# Nanobody variants against a Pseudomonadaceae peptidoglycan endopeptidase

The target is a peptidoglycan endopeptidase from Pseudomonadaceae.

Target sequence: MIDRAMNALGTPYRWGGSSPRHGFDCSGLVQYAFKTQDDLELPRTSRALSRVDAPSVKRSELQPGDLLFFRIRSRSVDHVAIYIGEGRFIHAPRRGTTVRIDRLNDAYWQRHFQLAKRVVSEA

Starting nanobody, numbered sequentially: QWQLVESGGGLVQAGGSLRLSCTASGFPLPISLMGWYRQTAGNEREWVAFIFDTGFIMYADSVKGRFTISRDNAKNTVYLQMNSLKPEDTAVYYCAAEDIGGPGLSWGQGTPVTVSS

Predicted complex (target, then binder):
Amino acid sequence: MIDRAMNALGTPYRWGGSSPRHGFDCSGLVQYAFKTQDDLELPRTSRALSRVDAPSVKRSELQPGDLLFFRIRSRSVDHVAIYIGEGRFIHAPRRGTTVRIDRLNDAYWQRHFQLAKRVVSEA
Amino acid sequence: QWQLVESGGGLVQAGGSLRLSCTASGFPLPISLMGWYRQTAGNEREWVAFIFDTGFIMYADSVKGRFTISRDNAKNTVYLQMNSLKPEDTAVYYCAAEDIGGPGLSWGQGTPVTVSS
Repeated sequence: MIDRAMNALGTPYRWGGSSPRHGFDCSGLVQYAFKTQDDLELPRTSRALSRVDAPSVKRSELQPGDLLFFRIRSRSVDHVAIYIGEGRFIHAPRRGTTVRIDRLNDAYWQRHFQLAKRVVSEA
Repeated sequence: QWQLVESGGGLVQAGGSLRLSCTASGFPLPISLMGWYRQTAGNEREWVAFIFDTGFIMYADSVKGRFTISRDNAKNTVYLQMNSLKPEDTAVYYCAAEDIGGPGLSWGQGTPVTVSS
């Protein structure tokens, strides 16, 4: 899944998008990145993804491939990203941007962070 | 203004090795990320390896254990040591770099690598 996410770096954001050709929204990037995982069916929206029956992960125990969930504009989860290691994550942030890498320790992302989940059980 | 200069590409037999290098110059801010993508004819560009200014390294699954990335921060130069080359590694290899706060990756002109069977 990390390879597919990294291949998407620089692709334009598109609401409802889940392919490199058409662009990505936040959860569309997750769908694309995880498409090659056997027997894993992930919900399409960030809110539904945050509610999947999967282990919650402490910030100190994050590993590449863990999903990070944020509240940007609402009282419920409305954004999802993929952790890639060393405090960094890849995501499709919003209209007018491209898939990019941001840092969880930046004040903005730290303030909006809610929880993390591990949907792939092994390395 | 800015420039990315790749070298080291060429023709090599399967099982052989090549070492690519890329030097960045003219970037207005310190370079936070350097690495490599590759592209075969008729296909999308594929990520190979990245190295951050902190020394954090990431490899694509297809090259792990065979390729090694390193950088010389004083020279703004990134190296890709490619060992155990396979015909599937045949591609144009592009150096990529991003400075701090830049809007995205900048790309070199590419250096062709051909691995014959």

All structures and binding outcomes here are computational estimates, and none has been measured.

## The CDR1 and CDR2 surface

If the binder undergoes replacement of phenylalanine 52 to leucine, its complex with the target is predicted to form about as readily. In CDR2, Phe52 rests against target Arg88, while Leu52 reaches Glu86 as well. Binder Phe50 loses target Leu9, and binder Met58 loses target Met6 and Ile84. The starting design remains the reference, on which the next mutant is built.

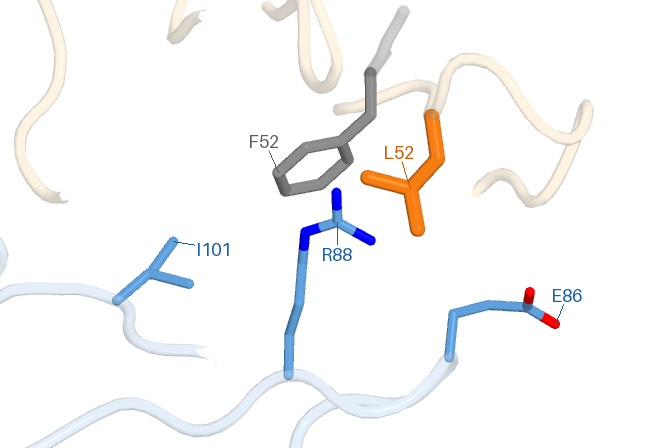
Phenylalanine 52 to leucine, with the old side chain gray, the new one orange, and target Glu86, Arg88 and Ile101 blue. Here and below, any dashes link polar atoms that lie close in one sampled model; a bond that most other predictions lack is treated as absent in the text.

The predicted outcome for leucine 33 to phenylalanine, compared with the reference, is a gain. Leu33 in CDR1 has no stable partner, whereas Phe33 lies against target Leu9 and Ile101, suggesting that the larger ring reaches a hydrophobic patch. Binder Asp53 also gains a salt bridge to target Arg88, while binder Asp61 loses its packing and backbone hydrogen bond with target Asp3. This mutant becomes the reference.

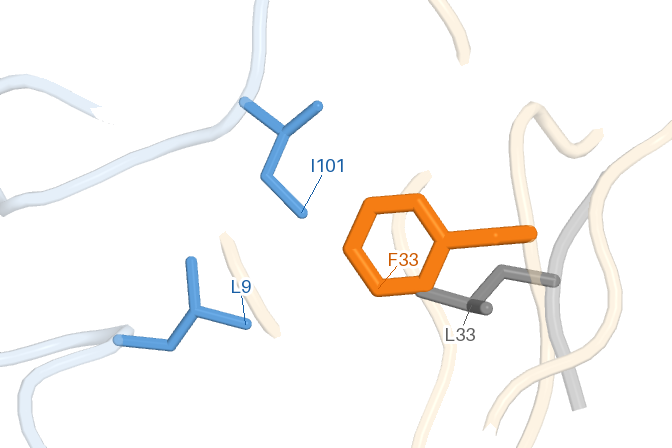
Leucine 33 to phenylalanine, with target Leu9 and Ile101.

Changing phenylalanine 50 to arginine is expected to weaken binding greatly. Phe50 in CDR2 covers target Met6 and Leu9, a nonpolar surface probably ill suited to a charge. The mutant cannot be placed reliably on the target, so its contacts are unknown.

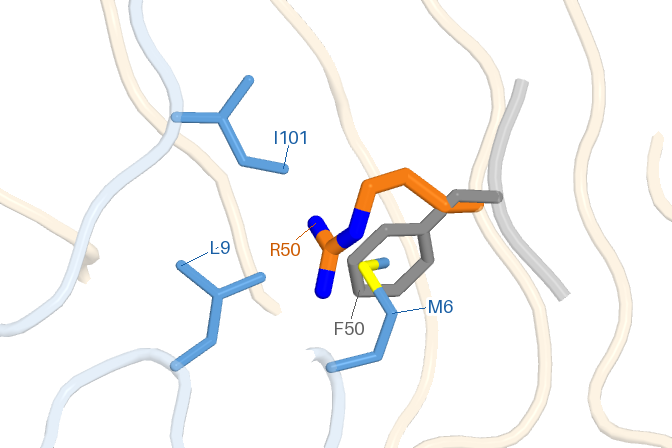
Phenylalanine 50 to arginine, with target Met6, Leu9 and Ile101.

The prediction is that phenylalanine 52 to isoleucine weakens binding. In this reference Phe52 contacts target Arg88 and Ile101, but Ile52 meets only Glu86. Binder Phe33 and Phe50 lose target Leu9, and a hydrogen bond to target Asp3 passes from binder Trp47 to the binder's Asp61 backbone. A branched side chain may fit here less well than a flat ring.

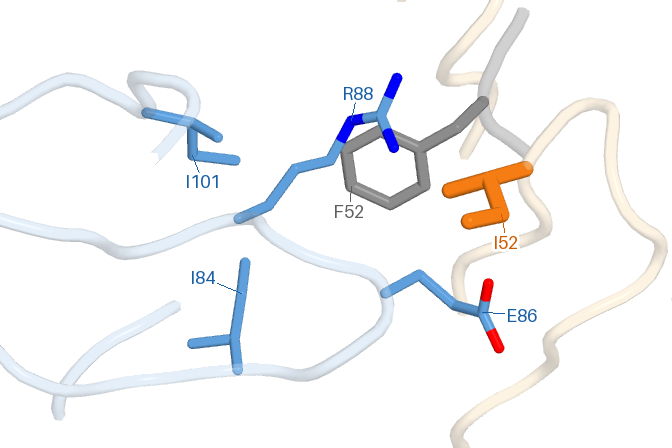
Phenylalanine 52 to isoleucine, with target Glu86, Arg88 and Ile101.

With phenylalanine 33 changed to arginine, the complex is predicted to form far less readily. Arg33 gives up target Leu9 and only grazes Ile101, although binder Asp61 regains its contacts with target Asp3. The likely cost is the exchange of nonpolar packing for a charged group.

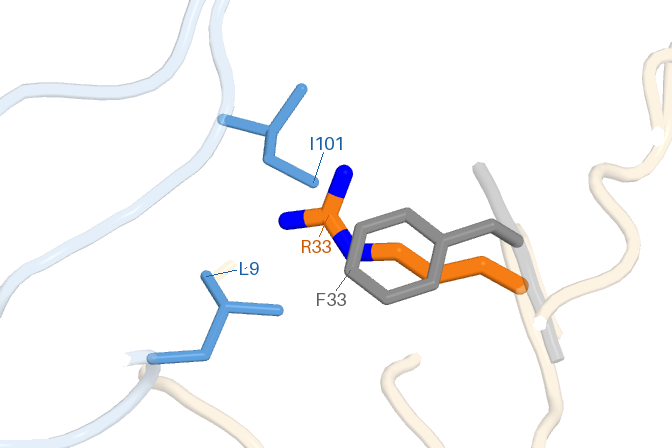
Phenylalanine 33 to arginine, with target Leu9 and Ile101.

## CDR3 beside target Arg100 and Ile101

Against the reference, the computed outcome for glutamate 98 to glutamine is a wash. Glu98 only brushes target Arg100 and Ile101, so its charge seems to matter little in this background. Gln98 forms a hydrogen bond to the Ile101 backbone without evident benefit and is not retained.

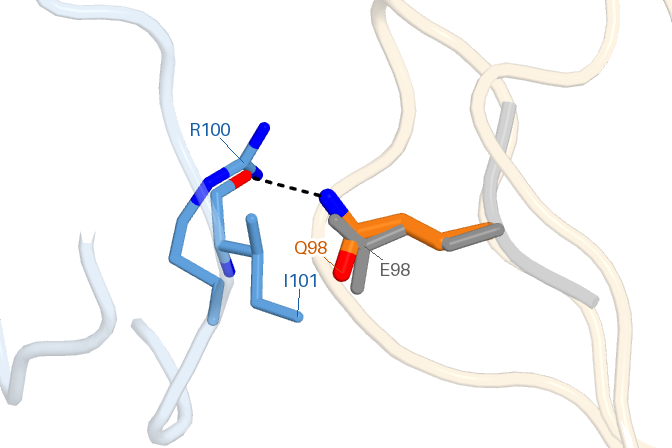
Glutamate 98 to glutamine, with target Arg100 and Ile101.

Changing glutamate 98 to valine is expected to leave binding about as it is. Val98 makes no persistent contact, but the contacts it gives up are marginal, which may explain the tolerance. The reference keeps Glu98.

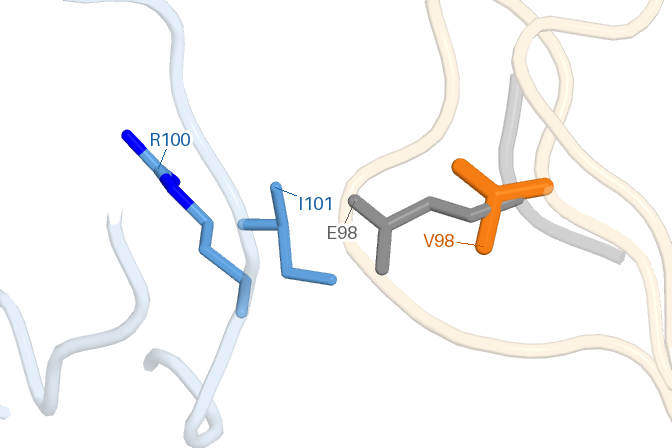
Glutamate 98 to valine, with target Arg100 and Ile101.

## CDR2 around target Arg88

Modelling suggests that phenylalanine 52 to tyrosine weakens binding severely. No dependable arrangement of the complex emerges, so contacts cannot explain the result. One possibility is that the site against target Arg88 and Ile101 offers neither room nor a partner for the added hydroxyl.

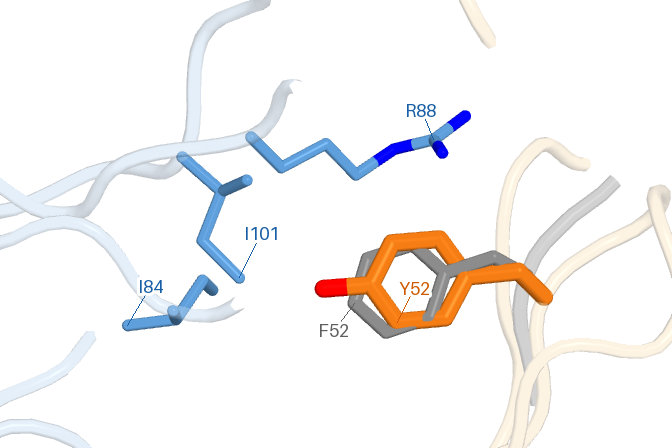
Phenylalanine 52 to tyrosine, with target Ile84, Arg88 and Ile101.

If threonine 54 is changed to tryptophan, the complex is expected to form less readily. Thr54 scarcely reaches target Arg88, while Trp54 lies against both Glu86 and Arg88. The contacts do not explain the loss, and Thr54 stays.

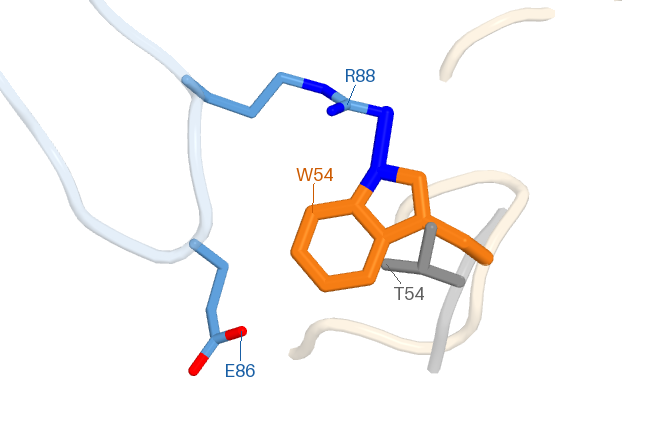
Threonine 54 to tryptophan, with target Glu86 and Arg88.

The predicted outcome for phenylalanine 52 to glutamate, relative to the reference, is a loss. Glu52 stays against target Arg88 and forms salt bridges with it and Arg103, but leaves Ile101. Binder Phe33, Asp53 and Phe56 lose their respective contacts with target Ile101, Arg88 and Gly85, while binder Trp47, Phe50 and Asp61 gain others. The new interactions apparently do not repay the disruption around the ring's site.

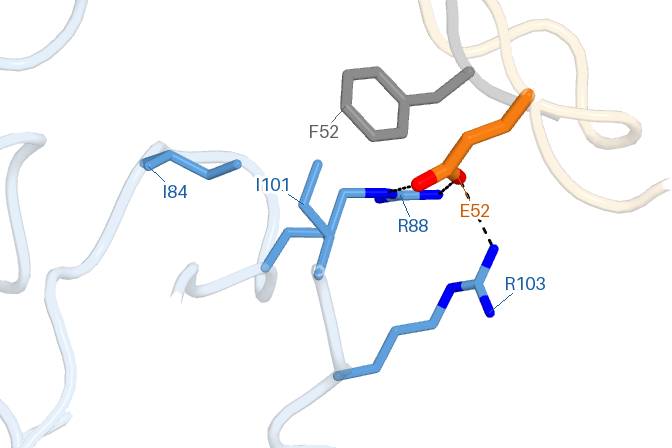
Phenylalanine 52 to glutamate, with target Arg88, Ile101 and Arg103.

The replacement of phenylalanine 56 to tryptophan is expected to improve binding. Phe56 touches target Gly85 and Glu86, and Trp56 extends this to Ile84 and Arg88, although binder Met58 loses target Ile84. The broader indole plausibly covers this stretch of strand and loop more fully. This mutant, carrying Phe33 and Trp56, becomes the reference.

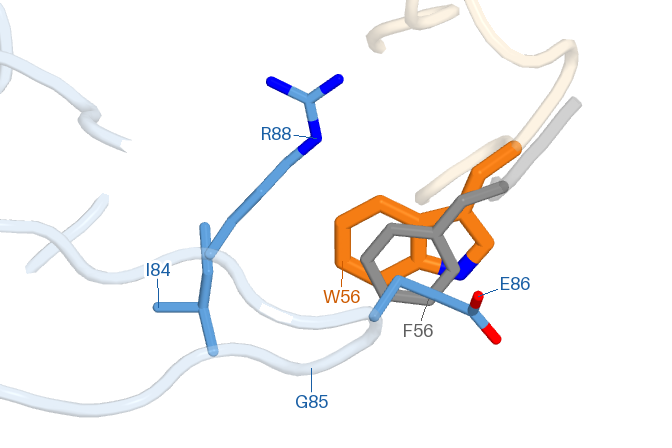
Phenylalanine 56 to tryptophan, with target Ile84, Gly85, Glu86 and Arg88.

The prediction is that aspartate 53 to tyrosine weakens binding. A salt bridge to target Arg88 gives way to a hydrogen bond to target Arg103. Binder Met58 recovers target Ile84, but binder Glu98 loses its hold on target Arg100 and Ile101. The cost may therefore arise in both CDR2 and CDR3.

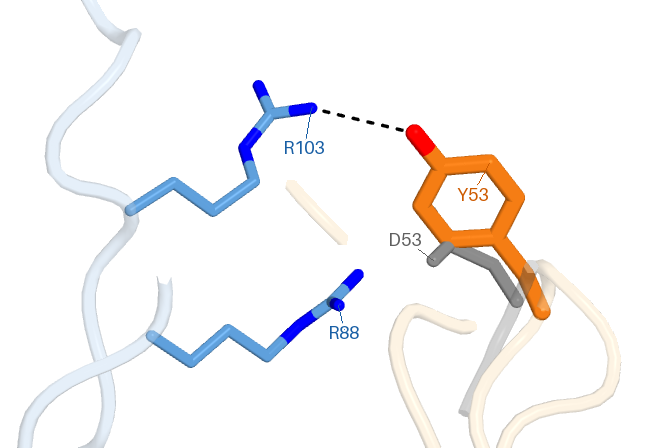
Aspartate 53 to tyrosine, with target Arg88 and Arg103.

## CDR3 and CDR2 along the target strands

With glutamate 98 changed to leucine, the modelled complex forms less readily. In the current reference, Glu98 lies against target Arg100, forms a salt bridge with it and hydrogen bonds to the target Ile101 backbone. Leu98 can make neither polar interaction and only skims Arg100, which also loses its bond to the binder's Gly102 backbone. Binder Met58 regains target Ile84. The fuller engagement of Glu98 may explain why this position appears less tolerant than before.

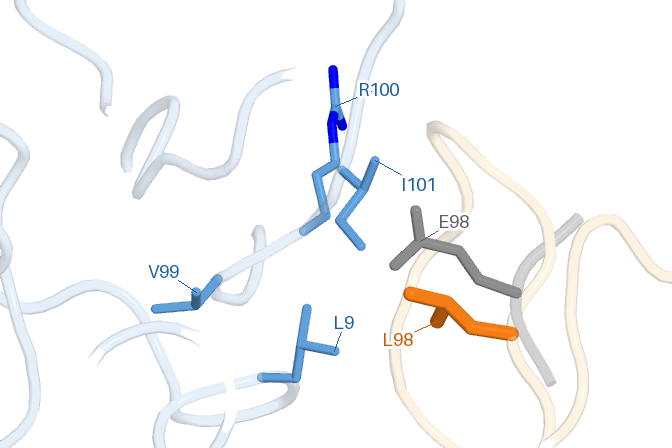
Glutamate 98 to leucine, with target Leu9, Val99, Arg100 and Ile101.

Against the present reference, the computed outcome for phenylalanine 52 to leucine is a large loss. Leu52 keeps target Arg88 but trades Ile101 for Glu86. Binder Asp53 loses its salt bridge, binder Phe50 loses target Leu9, and binder Asp61 replaces Trp47 in hydrogen bonding to target Asp3. The same replacement is neutral in the starting design, perhaps because the Ile101 contact and the Asp53 bridge are not there to lose.

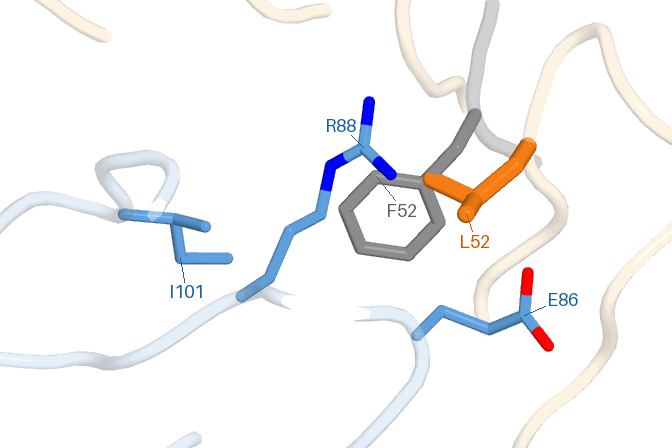
Phenylalanine 52 to leucine, with target Glu86, Arg88 and Ile101.

Changing tryptophan 56 to lysine is expected to weaken binding sharply. Lys56 forms a salt bridge with target Glu86 but abandons Ile84, Gly85 and Arg88, and binder Met58 loses target Met6. Broad coverage seems to be worth more here than a complementary charge.

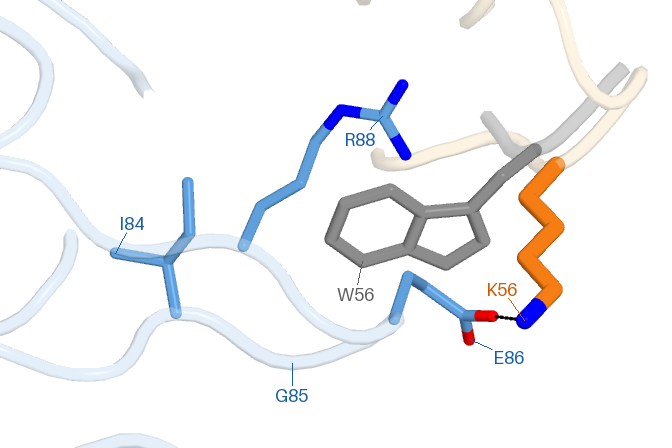
Tryptophan 56 to lysine, with target Ile84, Gly85, Glu86 and Arg88.

Modelling suggests that aspartate 99 to glutamate strengthens binding. Asp99 in CDR3 makes only glancing contact with target Arg100, whereas Glu99 hydrogen bonds to it through its own backbone. Binder Met58 also regains target Ile84. Since the charge is unchanged, the longer side chain may act indirectly, by adjusting the loop. This mutant becomes the reference.

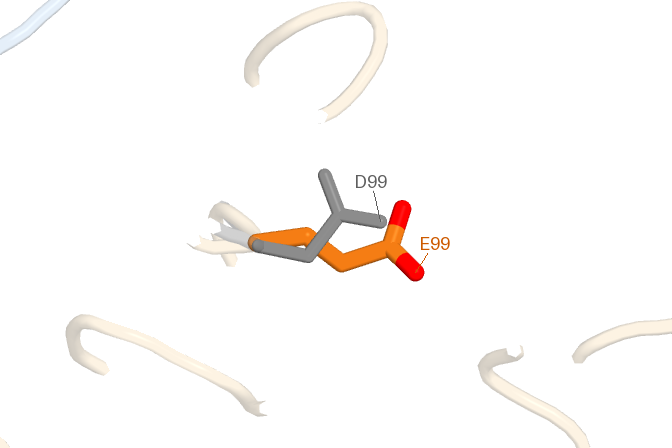
Aspartate 99 to glutamate, with no target residue near enough to be drawn.

If this reference undergoes replacement of glutamate 98 to leucine, the complex is predicted to form far less readily. Leu98 loses the packing and salt bridge with target Arg100, and a faint touch replaces the hydrogen bond to target Ile101. Binder Glu99 and Gly102 lose their backbone bonds to target Arg100, and binder Ile100 leaves target Arg103. Glu98 thus appears to anchor much of CDR3 in this background, and it is kept.

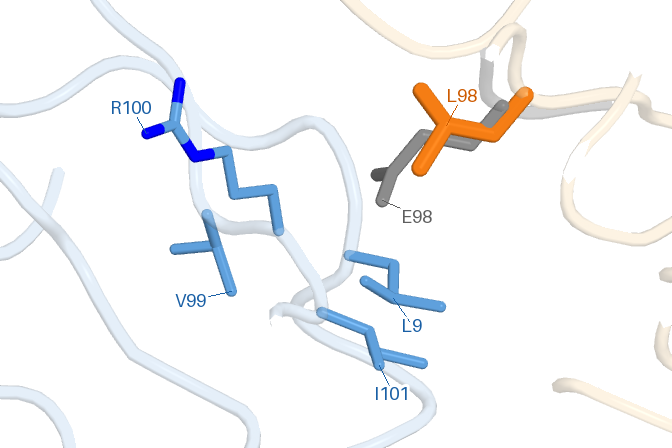
Glutamate 98 to leucine, beside target Leu9, Val99, Arg100 and Ile101.

## The whole interface

The best design combines leucine 33 to phenylalanine, phenylalanine 56 to tryptophan and aspartate 99 to glutamate. It is predicted to bind far better than the starting nanobody, and its interface is modelled with confidence.

Final sequence: QWQLVESGGGLVQAGGSLRLSCTASGFPLPISFMGWYRQTAGNEREWVAFIFDTGWIMYADSVKGRFTISRDNAKNTVYLQMNSLKPEDTAVYYCAAEEIGGPGLSWGQGTPVTVSS

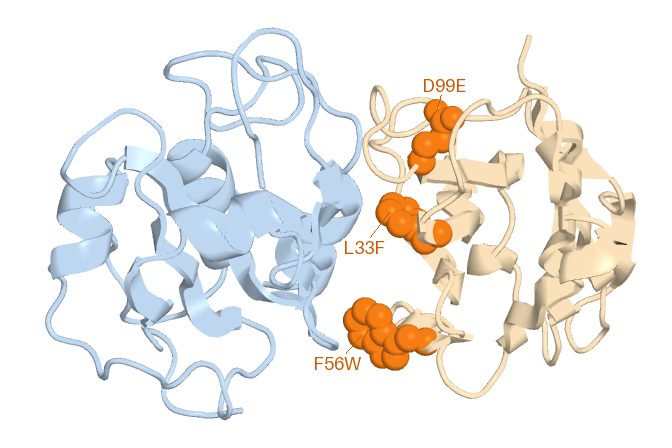
The final complex, with the target pale blue, the binder pale orange and side chains that differ from the start as orange spheres.

The predictions favor an aromatic binder surface: Phe33 and Phe50 over the hydrophobic patch of target Met6, Leu9 and Ile101, Phe52 against target Arg88 and Ile101, and a broad Trp56 across target Ile84, Gly85, Glu86 and Arg88. Beside these rings they favor acidic side chains, with binder Asp53 and Glu98 paired to target Arg88 and Arg100, respectively, and binder Glu99 adding a backbone bond. Framework residues Tyr37, Arg45 and Trp47 contribute hydrogen bonds, and binder Met58 and Leu105 add nonpolar packing, although none of these is varied here.

The predictions disfavor arginine at binder positions 33 and 50, lysine at 56, tyrosine at 53, tryptophan at 54, and leucine at 98 once the glutamate is engaged. With Phe33 present, every replacement tried for Phe52 is unfavorable, even tyrosine. At positions 52 and 56, they favor keeping a well-fitted ring over trading it for a salt bridge.